Scientist: The target is a DUF4177 domain-containing protein from Mycobacterium, possibly just one domain of it: MNNPSPGPGWWLASDGKWYPQQWEYTWDYREGDTAMDEMKLRADELGRLGWEMVGLDADHRGAFSVACFFKRPIAP

The starting design is an 88-residue minibinder: LSKEDREFLAVVRKALDEAAPDPDDDPKIVAVRQATRDKIAIVASKYLLKVQKAGELSPKQKAAFDAELDAIMNEAAKEIAELKKALQ

Predicted starting complex, target first:
Amino acid sequence: MNNPSPGPGWWLASDGKWYPQQWEYTWDYREGDTAMDEMKLRADELGRLGWEMVGLDADHRGAFSVACFFKRPIAP
Amino acid sequence: LSKEDREFLAVVRKALDEAAPDPDDDPKIVAVRQATRDKIAIVASKYLLKVQKAGELSPKQKAAFDAELDAIMNEAAKEIAELKKALQ
């Protein structure tokens, strides 16, 4: 019986059905002279927990600030 | 978190939930929904920065945020409708 993958980001469950990868999202915000360095360290920490960066924005007016959104797969 | 932070994040979570893929959808529709959630996250980063910096969004900023989210969701809905038509 032929049951090929629908494509990348799909996983085969023990019931023989393909399921798409589900994702969860989180975020962080840093401010000040070291904000970018702090965000890099945070992104590295989150990366070790399976998170990848999907959005980043920064503002140089006044105190430097950066905000990020991250996503990671939800384990089946 | 402040009340304003929680209200902002509730809007983001609602949008992410509305865009969430259904495991029973066609893989192409699932892909559109995943891309849509990523776009929501990108726009949310822009407005998270504004909330954190100012303590809240102004009424004009809230309207702009809602408009950007609506545009993202409308684009996805059109693409999904086209895919469903092609899949008949």

Where do they meet?

Colleague: The binder's second helix lies across the target's strands, meeting the aromatic Tyr25, Trp27 and Phe69 and the charged Asp59 and Lys71. Its first helix adds hydrophobic packing. All structures and binding outcomes here are computed, and none is measured.

Scientist: Each trial is compared with the best design so far, the parent. What does L49Y do?

Colleague: It makes binding less likely, by the model. In helix 2, binder Leu49 packs against target Tyr29, Asp57 to Asp59, and Ser65 to Ala67. Tyrosine may be too bulky there, though the variant has no reliable pose to confirm that.

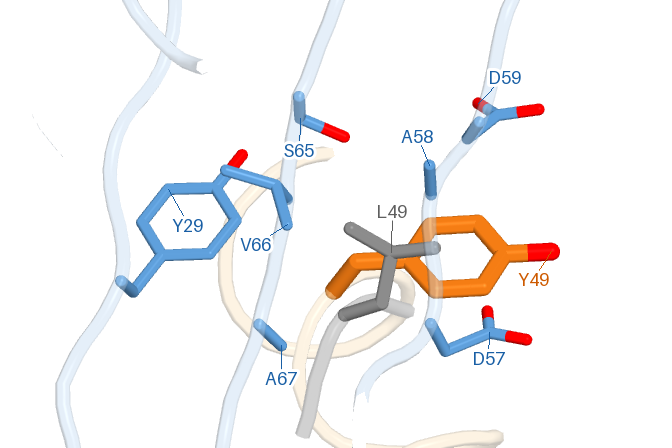
L49Y, with the old side chain gray, the new one orange, and target residues including Tyr29, Asp57 and Ala67 blue. In every panel, a dashed line is a polar contact in that particular model; the text goes by what most predictions agree on, which may be fewer bonds.

Scientist: And P21R, in the binder's loop?

Colleague: The model rates it less likely to bind. The proline only grazes target Gln22, and the arginine variant cannot be placed with confidence, so the contacts leave this unexplained.

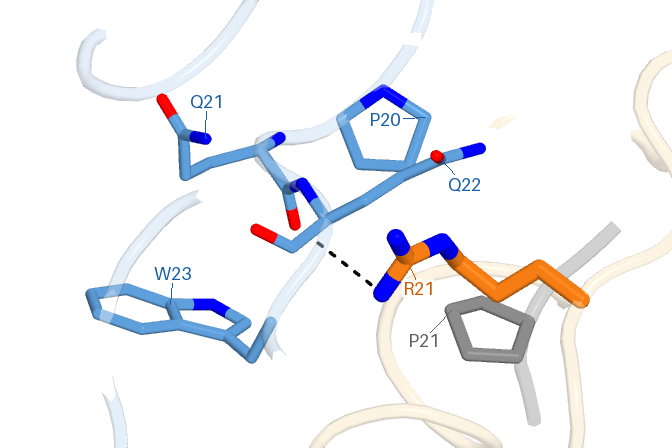
P21R beside target Pro20, Gln21, Gln22 and Trp23.

Scientist: What about I42F, in helix 2?

Colleague: Binding is predicted to be less likely. Binder Ile42 rests on target Val54. Phenylalanine is also hydrophobic, but its ring may fit that spot poorly; its placement is uncertain.

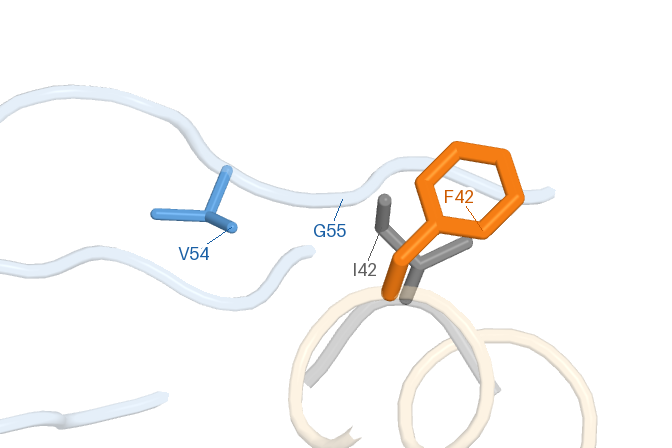
I42F with target Val54 and Gly55.

Scientist: How does P21Q fare?

Colleague: It is about as likely to bind as the parent, by the model, and is not kept. The glutamine packs against target Pro20, where proline just brushed Gln22. Proline seems replaceable, so arginine's trouble may be its charge or length.

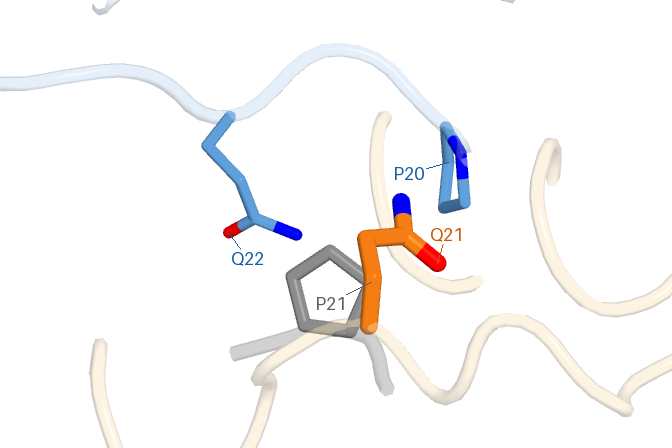
P21Q near target Pro20 and Gln22.

Scientist: What happens with V30M?

Colleague: The predicted chance of binding falls. Early in helix 2, binder Val30 sits against target Trp10 and Pro20. No dependable pose emerges with methionine, but a compact side chain may suit those rings better than a long, flexible one.

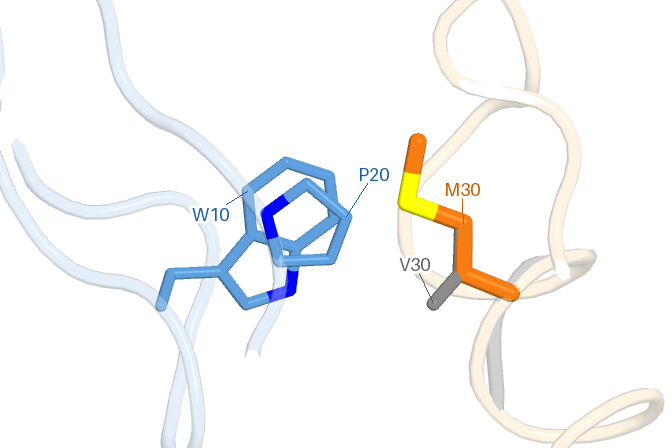
V30M laid onto the parent's pose, with target Trp10 and Pro20.

Scientist: And K53H, at the other end of that helix?

Colleague: Less likely to bind, according to the model. Binder Lys53 forms a salt bridge with target Asp59 and hydrogen bonds to Ser65 and the backbone of Arg61 and Ala63. Histidine, shorter and mostly neutral, probably cannot maintain that network, although its pose is unresolved.

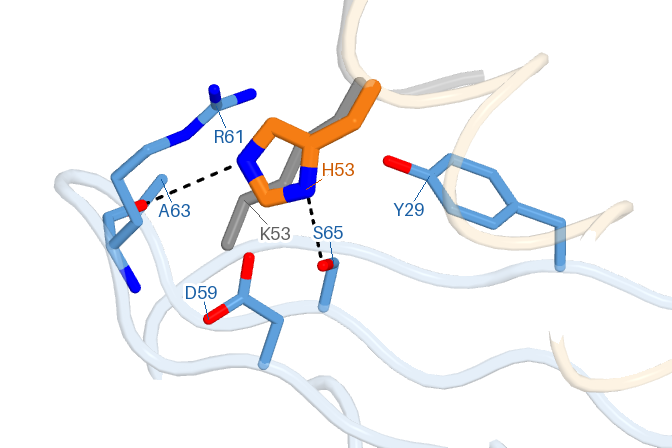
K53H among target Tyr29, Asp59, Arg61, Ala63 and Ser65.

Scientist: What does S45R give?

Colleague: A design far less likely to bind, by the model. In helix 2, binder Ser45 lies against target Gly55 and Leu56 and hydrogen bonds to the backbone of Gly55 and Phe69. The variant has no trustworthy pose, but so close an approach probably leaves no room for arginine.

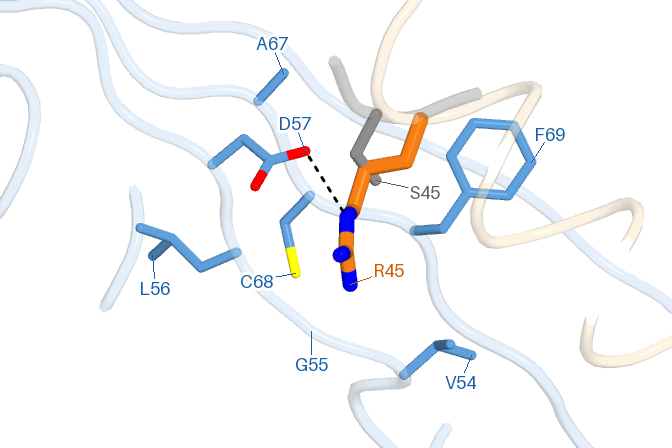
S45R with target residues including Gly55, Leu56 and Phe69.

Scientist: How about L48Q, one turn along?

Colleague: The model makes it less likely to bind. Binder Leu48 covers a hydrophobic patch formed by target Trp27, Ala67 and Phe69. A polar amide is presumably a poor match for it, though where the glutamine would sit is unclear.

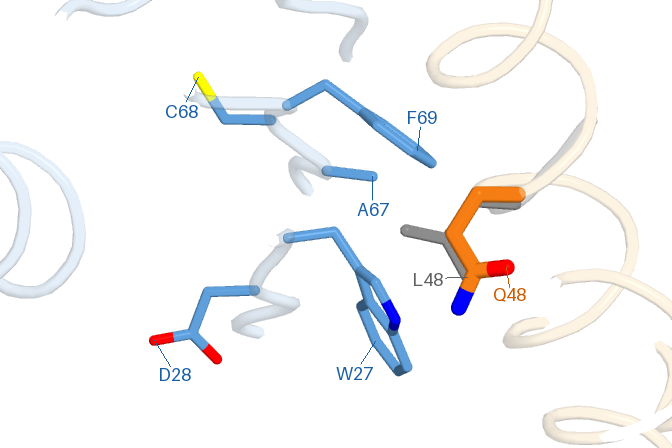
L48Q with target residues including Trp27, Ala67 and Phe69.

Scientist: And R37Q, also in helix 2?

Colleague: It is far more likely to bind, by the model, and becomes the parent. Binder Arg37 packs against target Tyr25 and hydrogen bonds to the backbone of Trp23, whereas glutamine only skims both. Elsewhere, binder Pro21 gains packing on target Pro20, while binder Asp38 loses its hydrogen bond to target Tyr25 and binder Ala41 its contact with target Phe69. These changes do not readily explain the gain. Perhaps the shorter side chain lets the helix settle differently.

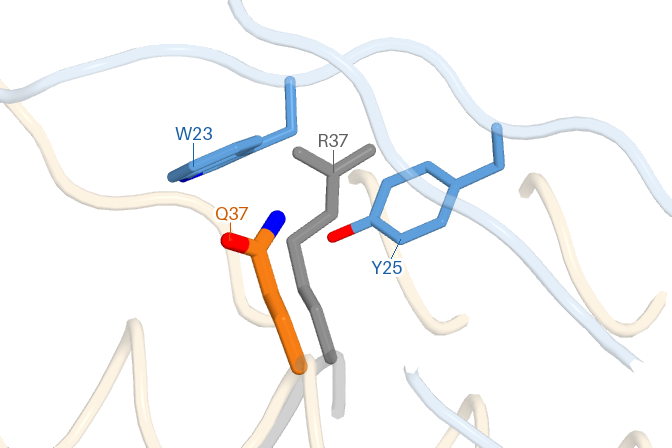
R37Q beside target Trp23 and Tyr25.

Scientist: On that parent, what does S45A do?

Colleague: The modelled likelihood of binding stays about the same, so serine remains. Alanine keeps the packing against target Gly55 and Leu56 but gives up the hydrogen bonds to the target's backbone. That suggests small size matters more here than the hydroxyl.

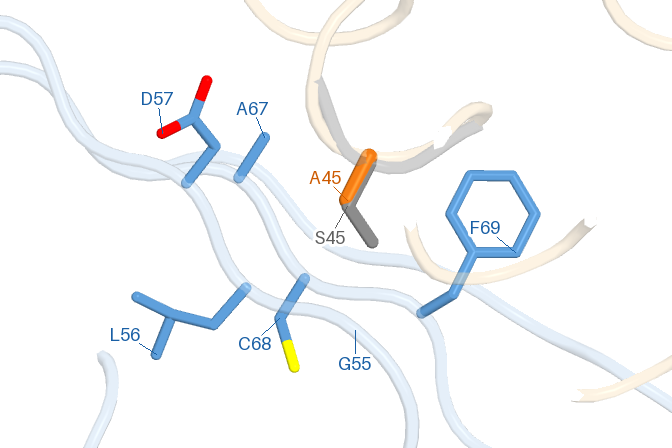
S45A with target residues including Gly55, Leu56 and Phe69.

Scientist: What about D38S?

Colleague: Binding becomes far less likely in the prediction. In helix 2, binder Asp38 packs against target Val54 and forms a salt bridge with Lys71. Serine hardly reaches that lysine, and binder Ser45 also loses its hydrogen bond to target Phe69. Losing the charge pair is a plausible cause.

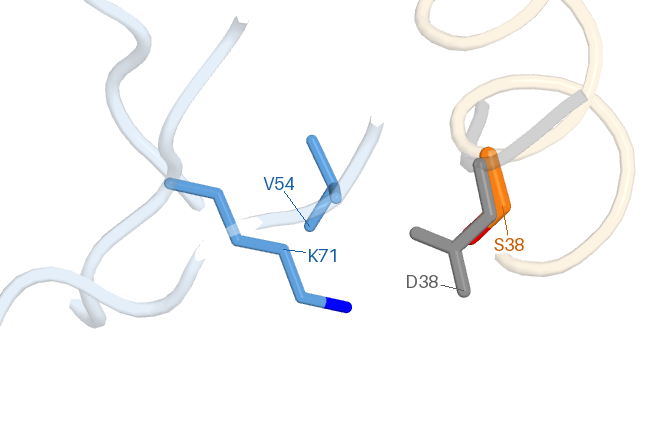
D38S with target Val54 and Lys71.

Scientist: And Q37N?

Colleague: By the model, it is far less likely to bind. Binder Gln37 lightly touches target Trp23 and Tyr25, while asparagine, one carbon shorter, brushes only Tyr25. So small a contact change hardly explains the drop. With arginine also disfavored, the position may need an intermediate length.

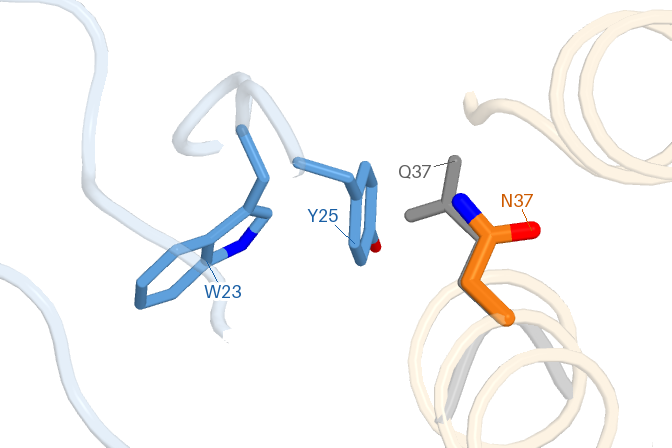
Q37N beside target Trp23 and Tyr25.

Scientist: How does A44F turn out?

Colleague: The predicted chance of binding drops sharply. In helix 2, binder Ala44 rests on target Phe69, and phenylalanine reaches Trp27 as well. But binder Val12 loses its packing on target Phe69, and binder Ser45 its packing on target Leu56. The ring seems to gain its contact by displacing its neighbors.

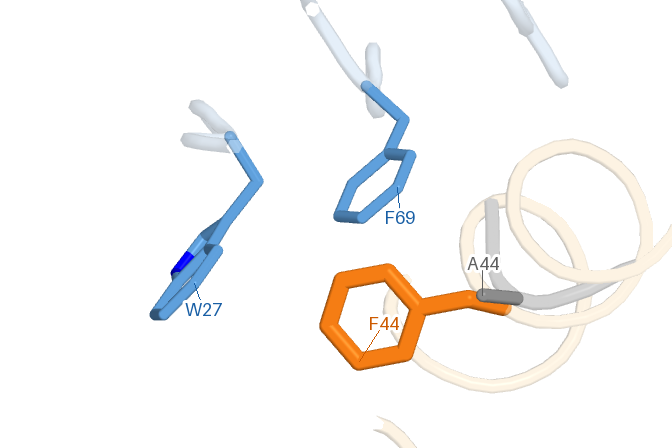
A44F with target Trp27 and Phe69.

Scientist: What does L49G do?

Colleague: The model finds it more likely to bind, and this mutation joins R37Q in the parent. Leucine's broad packing, which includes target Asp57 and Asp59, gives way to faint contact with Tyr29 and Ala67. Given the tyrosine result, I infer that bulk is unwelcome on this partly polar surface, enough to offset glycine's usual cost to a helix.

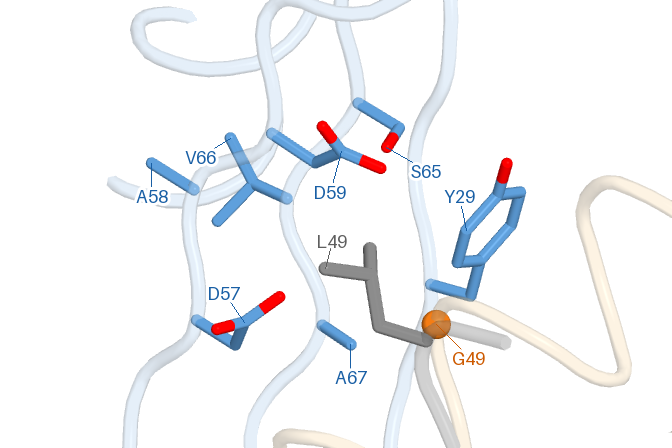
L49G with target residues including Tyr29, Asp57, Asp59 and Ala67.

Scientist: And A41K?

Colleague: That variant is predicted to be far less likely to bind. Midway along helix 2, binder Ala41 tucks against target Tyr25 and Val54. The lysine cannot be positioned reliably, but it may crowd that spot and bring positive charge near target Lys71.

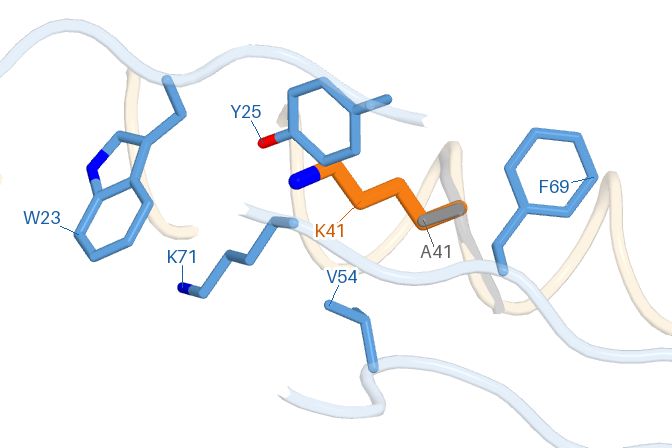
A41K laid onto the parent's pose, with target residues including Tyr25, Val54 and Lys71.

Scientist: What about Q34H?

Colleague: Binding is more likely, by the model, so the mutation is carried forward. In helix 2, binder Gln34 hydrogen bonds to the backbone of target Gly9 and Gln21. Histidine keeps the bond to Gln21 and packs against both residues. The ring's packing may more than repay the lost hydrogen bond.

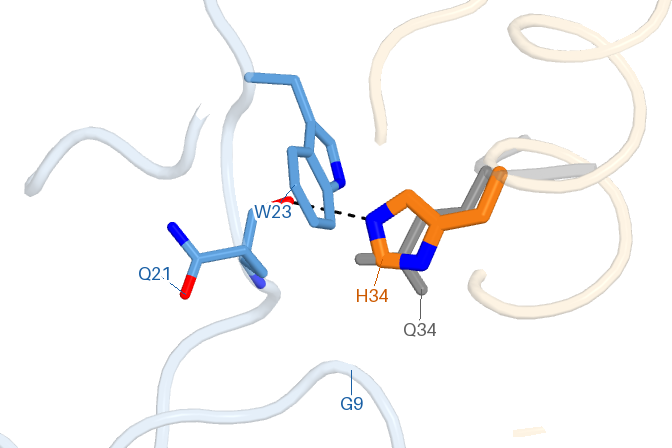
Q34H near target Gly9, Gln21 and Trp23.

Scientist: How does S45W fare?

Colleague: It comes out far less likely to bind in the model, and the parent stands. Tryptophan packs against target Gly55, Leu56, Asp57 and Phe69, replacing serine's hydrogen bonds with one to the Leu56 backbone. Binder Lys53 gains packing on target Asp59 but loses its bond to Ser65, and binder Asp38 comes off target Val54. As with arginine, bulk here probably disturbs how the helix sits.

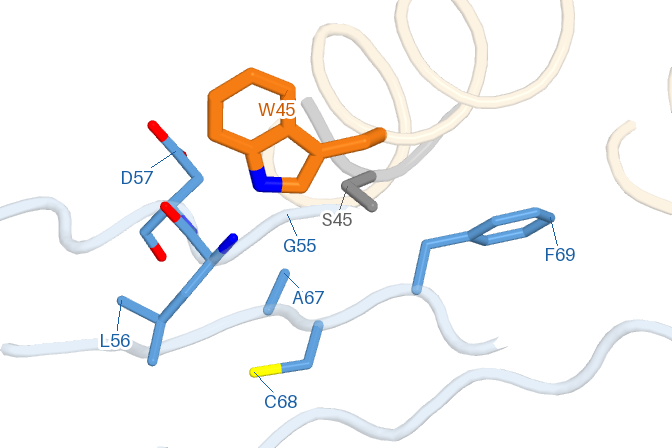
S45W with target residues including Gly55, Leu56, Asp57 and Phe69.

Scientist: Which design is best overall?

Colleague: The one carrying Q34H, R37Q and L49G, which by the model is far more likely to bind than the start and has a confidently predicted interface: LSKEDREFLAVVRKALDEAAPDPDDDPKIVAVRHATQDKIAIVASKYLGKVQKAGELSPKQKAAFDAELDAIMNEAAKEIAELKKALQ

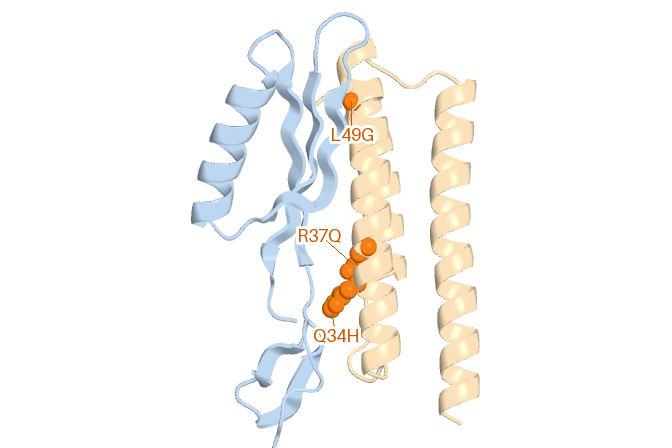
The final complex, with the target pale blue, the binder pale orange, and Q34H, R37Q and L49G as orange spheres.

Scientist: So what does this target want from a binder?

Colleague: The predictions favor a helix lying close across its strands, with hydrophobic side chains on the target's aromatic rings. Binder Leu48 meets target Trp27 and Phe69, supported by binder Leu9 and Val12. Binder Leu16 covers target Tyr25, and the binder's compact Pro27 and Val30 meet target Trp10.

They also favor complementary charges: an aspartate at binder position 38 for target Lys71, and a lysine at 53 for target Asp59. Histidine at binder position 34 combines packing with a backbone hydrogen bond, and glutamine at 37 is preferred to arginine or asparagine.

Where the helix runs closest, the predictions favor small binder residues: alanine at 41 and 44, serine or alanine at 45, and glycine at 49. They disfavor a polar glutamine at 48, methionine at 30, phenylalanine at 42 and arginine at 21. Above all, they argue against bulk at the small positions, even when the larger side chain makes new contacts of its own.